Biochemist: The target is a Fido domain-containing protein: MNVPILYFDVVHSIQIHDWIIEKSGGLAGLYPDGTGKLESVLEHIQNDLYYPNFEDKLVHLIYSINKLHAFLDGNKRSSIVLGSYFLELNGYDYCVKEFTIKMENIVVWLAESKISKELLLKLVCSILNNEEQYSDELKYELICATSDDFGN

The starting nanobody, numbered sequentially along the chain, is: QVQLVETGGGLVQAGGSLRLSCAASGRTFYRYPIAWFRQAPGTEREFVALIRGRRFTYYADSVKGRFVISRDNDKNMAYLQMNSLKSEDTAIYYCGAIKGFAWNTLTDPDYYAYWGQGTQVTVSS

A model of the two together, with the target as the first chain:
Amino acid sequence: MNVPILYFDVVHSIQIHDWIIEKSGGLAGLYPDGTGKLESVLEHIQNDLYYPNFEDKLVHLIYSINKLHAFLDGNKRSSIVLGSYFLELNGYDYCVKEFTIKMENIVVWLAESKISKELLLKLVCSILNNEEQYSDELKYELICATSDDFGN
Amino acid sequence: QVQLVETGGGLVQAGGSLRLSCAASGRTFYRYPIAWFRQAPGTEREFVALIRGRRFTYYADSVKGRFVISRDNDKNMAYLQMNSLKSEDTAIYYCGAIKGFAWNTLTDPDYYAYWGQGTQVTVSS
């Protein structure tokens, strides 16, 4: 018997984005194909064949919202807030504050294509396990990914 | 690193109520999903109820609508309110906590690393 994962839909996603724009500024609304892109992501993460674990679903959600440019503005902010909502909906409220803080730099690096989806998964798993600091190995990977001097 | 102690078990008539308590040690109680399991003689531990975070709850079908799980993170306590008790509810009740991050199979006792000693609940006809 498996505990169910709770999902939200595209209508709620757009409402949350509208709230973000109201609170922090920018252009409201989506590109013409944005609603379809969002619907596709929100449906796809429900497929346990591709996303068997909660963290796989969460990472794909964050990554996709960051990369798809469905919204005219606020895609980085929306990836954090929608990710936080997915956490709270599923009872991971204990890590939302730390998730929000740590994700602010991560979503910028993700948009700059410095962080792979695989590295994002490691970072998110560290947060979900309530690790106060990343492991030394993970810190090193992050430095390598975000530093030009280390990019050999 | 979590120690768990169950209290509140006892003998009760069918149709009656009991409230079980699970006292936890440690500063990080709020992080752990907490579950109640029960074990009758000659059986395996059976999932009863789960609370994850402040308010995410899940129940076995056999107890849904009769039992309510809750927690108080300030006091490091979890609770199981058991109402409309039946003789089939007779068992030793255990609270358990998961080590690390897990879901999907939180009803499987093998995912729980920390257990209390258990408290006996006996429901007489």

Structural biologist: All structures and outcomes here come from computation, not from experimental measurement.

Biochemist: Is the variant with alanine in place of the nanobody's Tyr58 predicted to be the better binder?

Structural biologist: No, it is predicted to be far worse. Tyr58, in CDR2, lies against the target's N-terminal Met1, Val3 and Pro4. With alanine, no reliable binding arrangement emerges, probably because a methyl group cannot cover that nonpolar patch. The starting design remains the current lead.

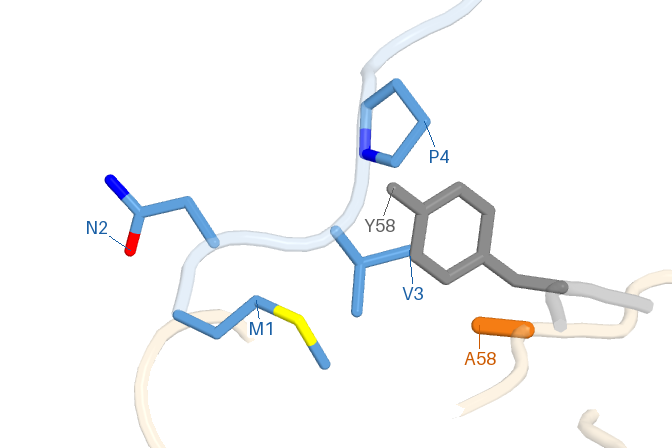
Alanine in place of Tyr58 near target Met1, Val3 and Pro4, with the old side chain gray, the new one orange and target residues blue. Throughout, dashed lines are the polar contacts of just the one model drawn; the text follows the consensus of the predictions, so the two can differ.

Biochemist: What's the predicted binding verdict on arginine in place of Trp103?

Structural biologist: Indifferent: no real change. This CDR3 tryptophan rests on the target's Asn53, Phe54 and Glu55, while arginine finds no lasting partner. The contacts don't explain why that costs so little. Tryptophan stays.

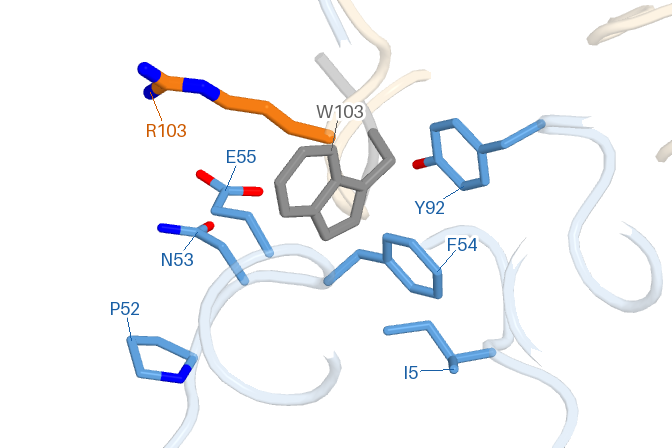
Arginine in place of Trp103, near target Asn53, Phe54 and Glu55.

Biochemist: With proline in place of Gly100, is the nanobody expected to hold onto the target as well as before?

Structural biologist: Yes, and even better. The CDR3 glycine only grazes the target's Asn129, whereas proline sits against Tyr94 on a target helix. Proline rings stack well on aromatic rings and restrict the backbone, so added contact and a stiffer loop may both help. This variant becomes the current lead.

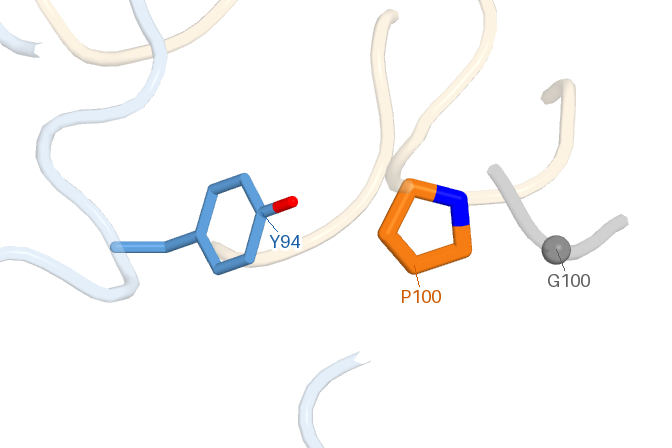
Proline in place of Gly100 beside target Tyr94, with the old binder overlaid on the new pose.

Biochemist: Weaker or stronger in the model: the binder with lysine in place of Arg31?

Structural biologist: Stronger. Both side chains at this CDR1 position touch the target's Tyr94 and Asn130, but lysine adds a hydrogen bond to Asn130. The charge is unchanged, so its smaller tip may simply fit better. The current lead now carries Pro100 and Lys31.

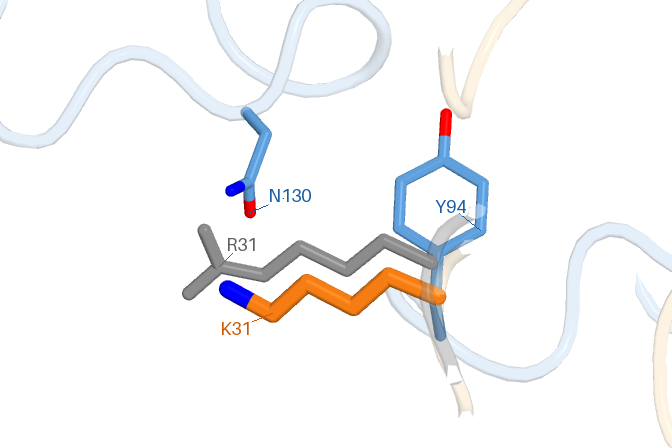
Lysine in place of Arg31, beside target Tyr94 and Asn130.

Biochemist: Does leucine in place of Arg52 leave the predicted affinity intact?

Structural biologist: No, it drops sharply. Arg52, in CDR2, lies along the target's Gly91 and Tyr92 and hydrogen-bonds to Tyr92 and the backbone of Asn90. Leucine's side chain cannot make those bonds, which may be why the model cannot place this variant with confidence. Arginine stays.

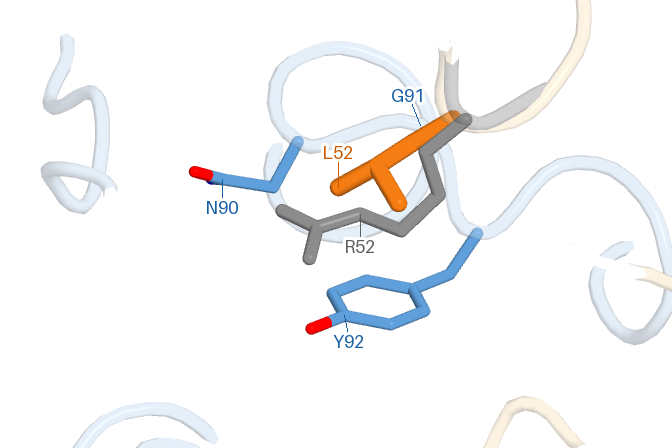
Leucine in place of Arg52, overlaid on the earlier pose near target Asn90, Gly91 and Tyr92.

Biochemist: In the current lead, does arginine in place of Trp103 weaken the modelled interaction?

Structural biologist: No, it is essentially unaffected. Here tryptophan touches the target's Ile5, Pro52, Asn53 and Phe54 and hydrogen-bonds to Glu55. Arginine trades all that for contact and a salt bridge with Glu55. Elsewhere, the binder's Phe101 exchanges target Phe54 for Asn129, and Lys31 loses its hydrogen bond. The salt bridge might compensate, but the earlier arginine variant fares comparably without one, so the position seems tolerant of this swap. The current lead keeps tryptophan.

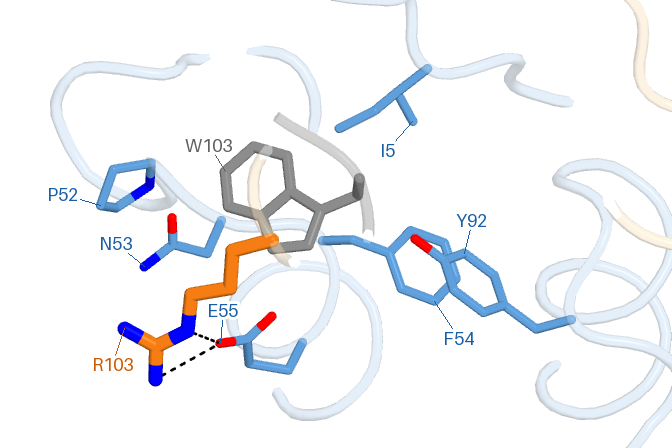
Arginine in place of Trp103, near target Ile5, Pro52, Asn53, Phe54 and Glu55.

Biochemist: Is the variant with arginine in place of Ile98 predicted to bind better?

Structural biologist: No, worse. Neither residue at this CDR3 position keeps contact with the target, so the effect is presumably indirect. The binder's Phe47 reaches target Met1, and Phe101 leaves Phe54 while gaining Cys125 and a backbone hydrogen bond to Tyr92. Meanwhile, Arg52 and Gly53 lose their bonds to the backbone of target Asn90 and Gly91. Isoleucine may support the loop's shape, and it stays.

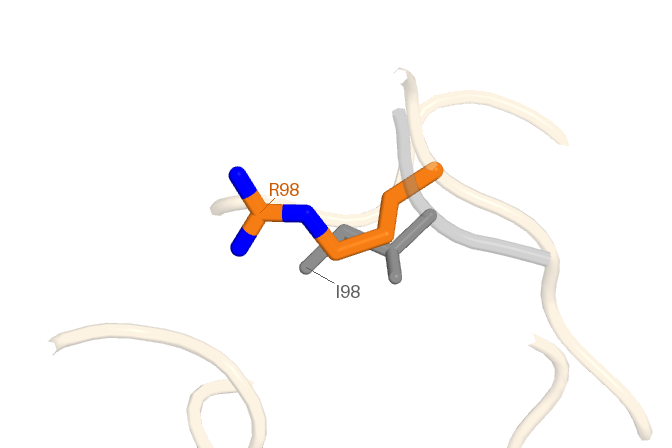
Arginine in place of Ile98, with no target residue close enough to be drawn.

Biochemist: What's the computed verdict on arginine in place of Thr107?

Structural biologist: Unfavorable: much weaker binding. This CDR3 threonine hydrogen-bonds to the backbone of the target's Met1, while arginine makes no persistent contact. Lys31 also loses its bond to target Asn130, Arg52 its bond to Tyr92, and Phe101 its contact with Phe54. A short polar side chain seems better suited to reaching the nearby backbone, so threonine stays.

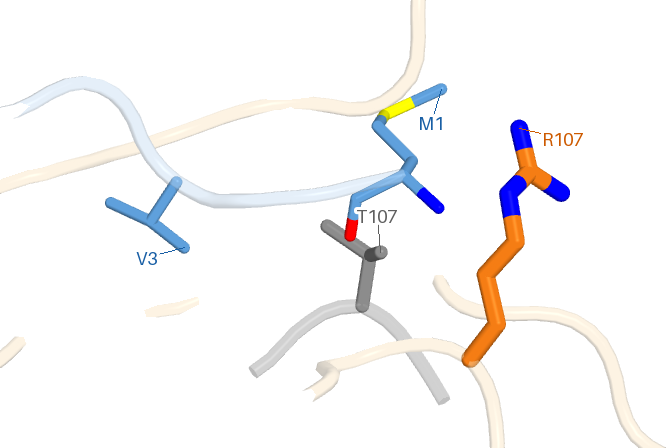
Arginine in place of Thr107, near target Met1 and Val3.

Biochemist: With aspartate in place of Ala102, does the modelled nanobody hold on as well as before?

Structural biologist: No, it holds on less well. The CDR3 alanine just brushes the target's Tyr92, and aspartate finds no stable partner. Neighboring Trp103 shifts from target Asn53 to Tyr92, and Lys31 loses its hydrogen bond. An unpaired charge at the interface may unsettle the loop. Alanine stays.

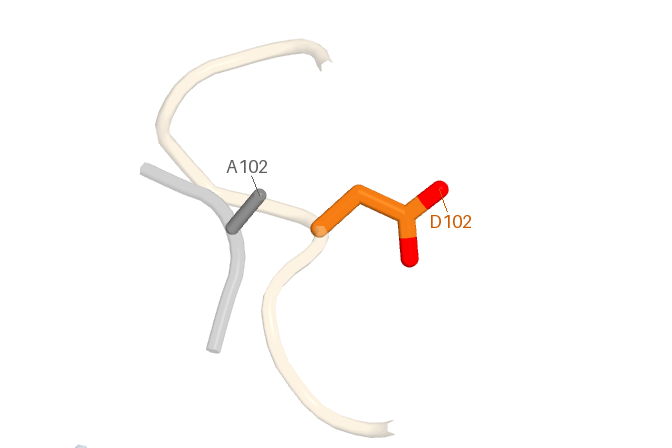
Aspartate in place of Ala102, with no target residue near enough to be drawn.

Biochemist: Predicted weaker or stronger: the binder with tryptophan in place of Arg52?

Structural biologist: Much weaker. As with leucine, no dependable complex emerges to replace arginine's contacts with target Asn90, Gly91 and Tyr92. Since both an aliphatic and a large aromatic replacement fare badly, the site probably needs arginine's reach and multiple hydrogen-bond donors. Arginine stays.

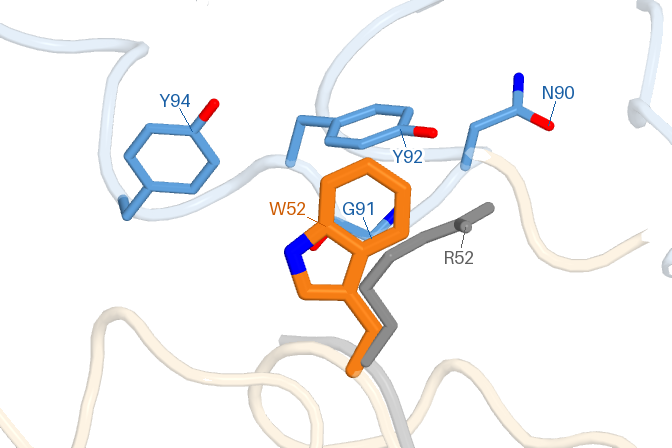
Tryptophan in place of Arg52, overlaid on the earlier pose near target Asn90, Gly91, Tyr92 and Tyr94.

Biochemist: Does lysine in place of Arg54 leave the computed affinity intact?

Structural biologist: Yes, it is intact. Arg54, in CDR2, makes a salt bridge and a backbone hydrogen bond with the target's Asp93. Lysine keeps only the backbone bond, suggesting that the salt bridge adds little, at least while the positive charge remains. The current lead is unchanged.

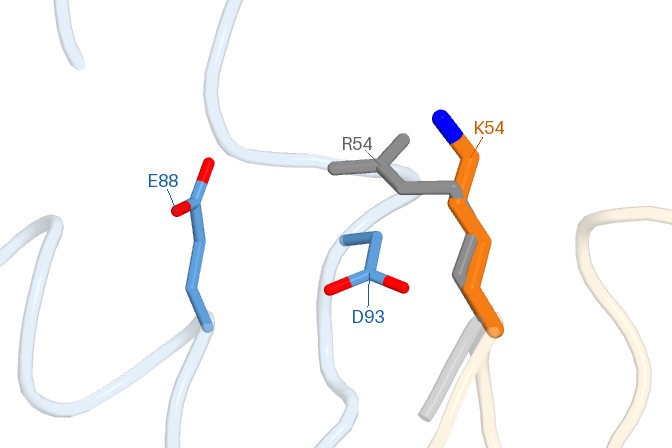
Lysine in place of Arg54, near target Glu88 and Asp93.

Biochemist: Is arginine in place of Gly53 predicted to weaken the interaction?

Structural biologist: Yes, greatly. This CDR2 glycine forms a backbone-to-backbone hydrogen bond with the target's Gly91, and the arginine variant has no trustworthy docked position. So close an approach probably leaves little room for a large side chain, or needs a backbone shape that glycine adopts easily. Glycine stays.

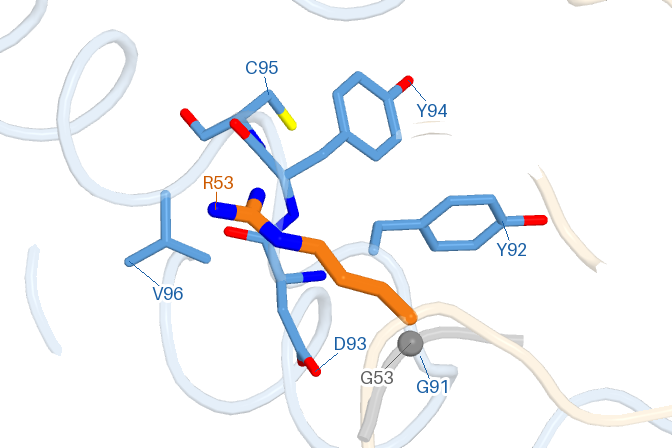
Arginine in place of Gly53, overlaid on the earlier pose near target Gly91 through Val96.

Biochemist: Is the variant with phenylalanine in place of Leu106 predicted to be the better binder?

Structural biologist: No, it is predicted to be worse. The CDR3 leucine meets the target's Val3, a good nonpolar match, whereas phenylalanine lies against polar Asn2. Phe101 gains target Asn129 but loses Phe54 and Tyr92, and Lys31 loses its hydrogen bond. The larger ring may displace the loop. Leucine stays.

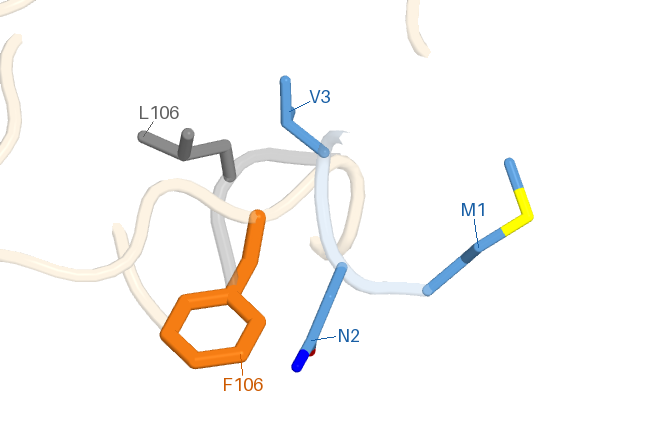
Phenylalanine in place of Leu106 near target Met1, Asn2 and Val3, with the old binder overlaid on the new pose.

Biochemist: What's the predicted verdict on tryptophan in place of Lys31?

Structural biologist: Unfavorable: far weaker binding. Tryptophan still touches the target's Tyr94 and Asn130, but without the hydrogen bond. Arg52 loses its bond to target Tyr92, and Phe101 leaves Phe54 and Tyr92. New contacts, from Phe47 to target Met1 and from Trp103 to Val3 and Asn90, don't make up for it. Arginine lacks the Asn130 bond too, and other variants lose it at less cost, so bulk or lost charge probably contributes. Lysine stays.

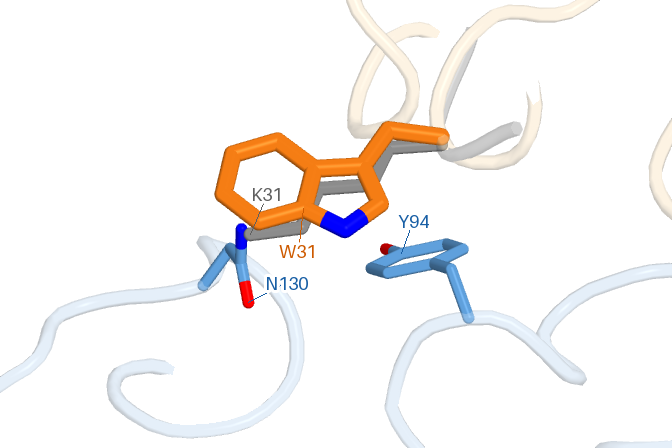
Tryptophan in place of Lys31, beside target Tyr94 and Asn130.

Biochemist: With serine in place of Phe56, is the nanobody expected to hold on as well as before?

Structural biologist: No, far less well. This CDR2 ring spans the target's Val3, Leu6, Asn90 and Gly91, bridging the N-terminal segment and the end of a helix. Small, polar serine presumably leaves that surface uncovered, and the model finds no convincing fit. Phenylalanine stays.

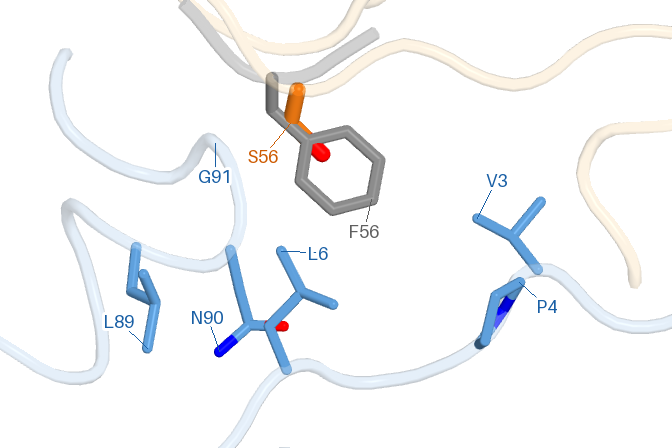
Serine in place of Phe56, near target Val3, Leu6, Asn90 and Gly91.

Biochemist: Weaker or stronger, by prediction: the binder with lysine in place of Tyr58?

Structural biologist: Much weaker. In the current lead, tyrosine covers the target's Val3 and Pro4, and with lysine the binding arrangement is uncertain. Taken with the alanine result, this suggests that the patch needs a broad ring, and length alone won't do. Tyrosine stays.

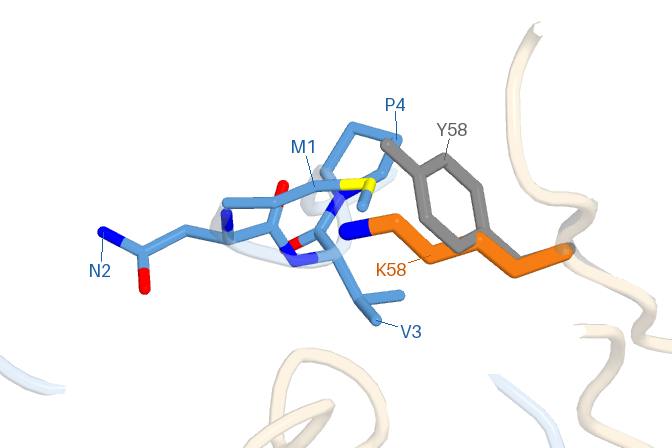
Lysine in place of Tyr58, overlaid on the earlier pose near target Met1 through Pro4.

Biochemist: Does isoleucine in place of Tyr30 leave the predicted affinity intact?

Structural biologist: No, it falls steeply. This CDR1 tyrosine leans on the target's Tyr94, while isoleucine keeps no contact. Lys31 loses its bond to target Asn130, and Arg52 its bond to Asn90. Phe101 trades Phe54 for Asn129, and Trp103 gains Asn90 and Tyr92. The shorter, branched side chain apparently cannot replace the contact between two aromatic rings. Tyrosine stays.

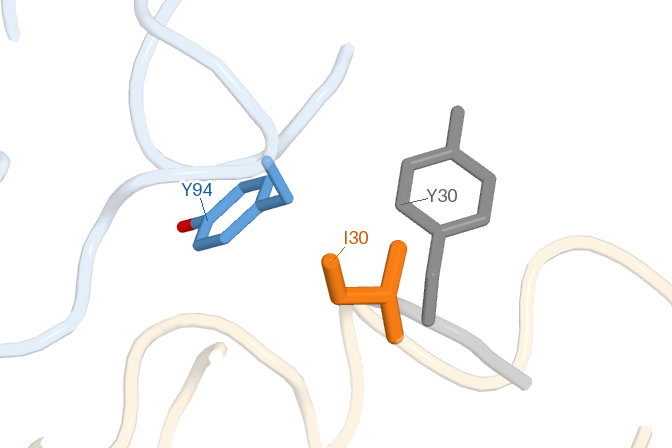
Isoleucine in place of Tyr30, near target Tyr94.

Biochemist: Which design is best overall?

Structural biologist: The one with two substitutions, proline in place of Gly100 and lysine in place of Arg31. It is predicted to bind far better than the starting design, though confidence in its modelled interface is only moderate. Its sequence is: QVQLVETGGGLVQAGGSLRLSCAASGRTFYKYPIAWFRQAPGTEREFVALIRGRRFTYYADSVKGRFVISRDNDKNMAYLQMNSLKSEDTAIYYCGAIKPFAWNTLTDPDYYAYWGQGTQVTVSS

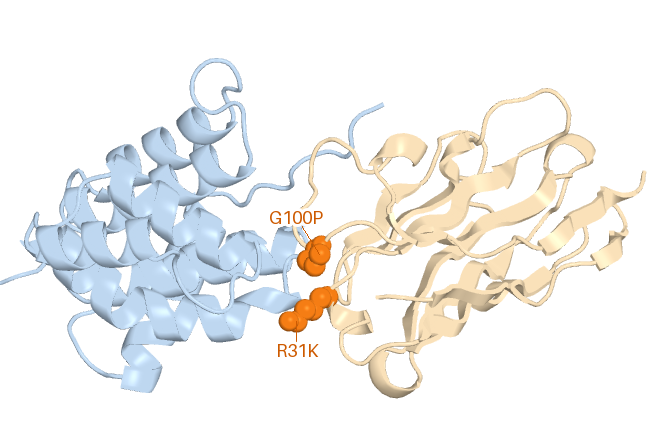
The final complex, with the target pale blue, the binder pale orange and the substituted Lys31 and Pro100 side chains as orange spheres.

Biochemist: So what does this target want from a binder?

Structural biologist: The predictions favor aromatic rings at binder positions 56 and 58 over the target's nonpolar N-terminal segment, with Leu106 against Val3 and short, polar Thr107 bonding to Met1. Along target Asn90 to Tyr92, they favor Arg52 for hydrogen bonding and Gly53 for close backbone approach. Around target Tyr94, they favor aromatic Tyr30, rigid Pro100 and slender Lys31, which also reaches Asn130. The binder's Phe101 contacts target Phe54, Glu55, Tyr92 and Leu128, though no substitution tests it.

Position 54 accepts arginine or lysine, and 103 accepts tryptophan or arginine, with no clear predicted advantage from a salt bridge at either. The predictions argue against removing the rings at 30, 56 or 58, putting hydrophobic residues at 52, adding bulk at 31, 53 or 106, and introducing unpartnered charges at 98, 102 or 107.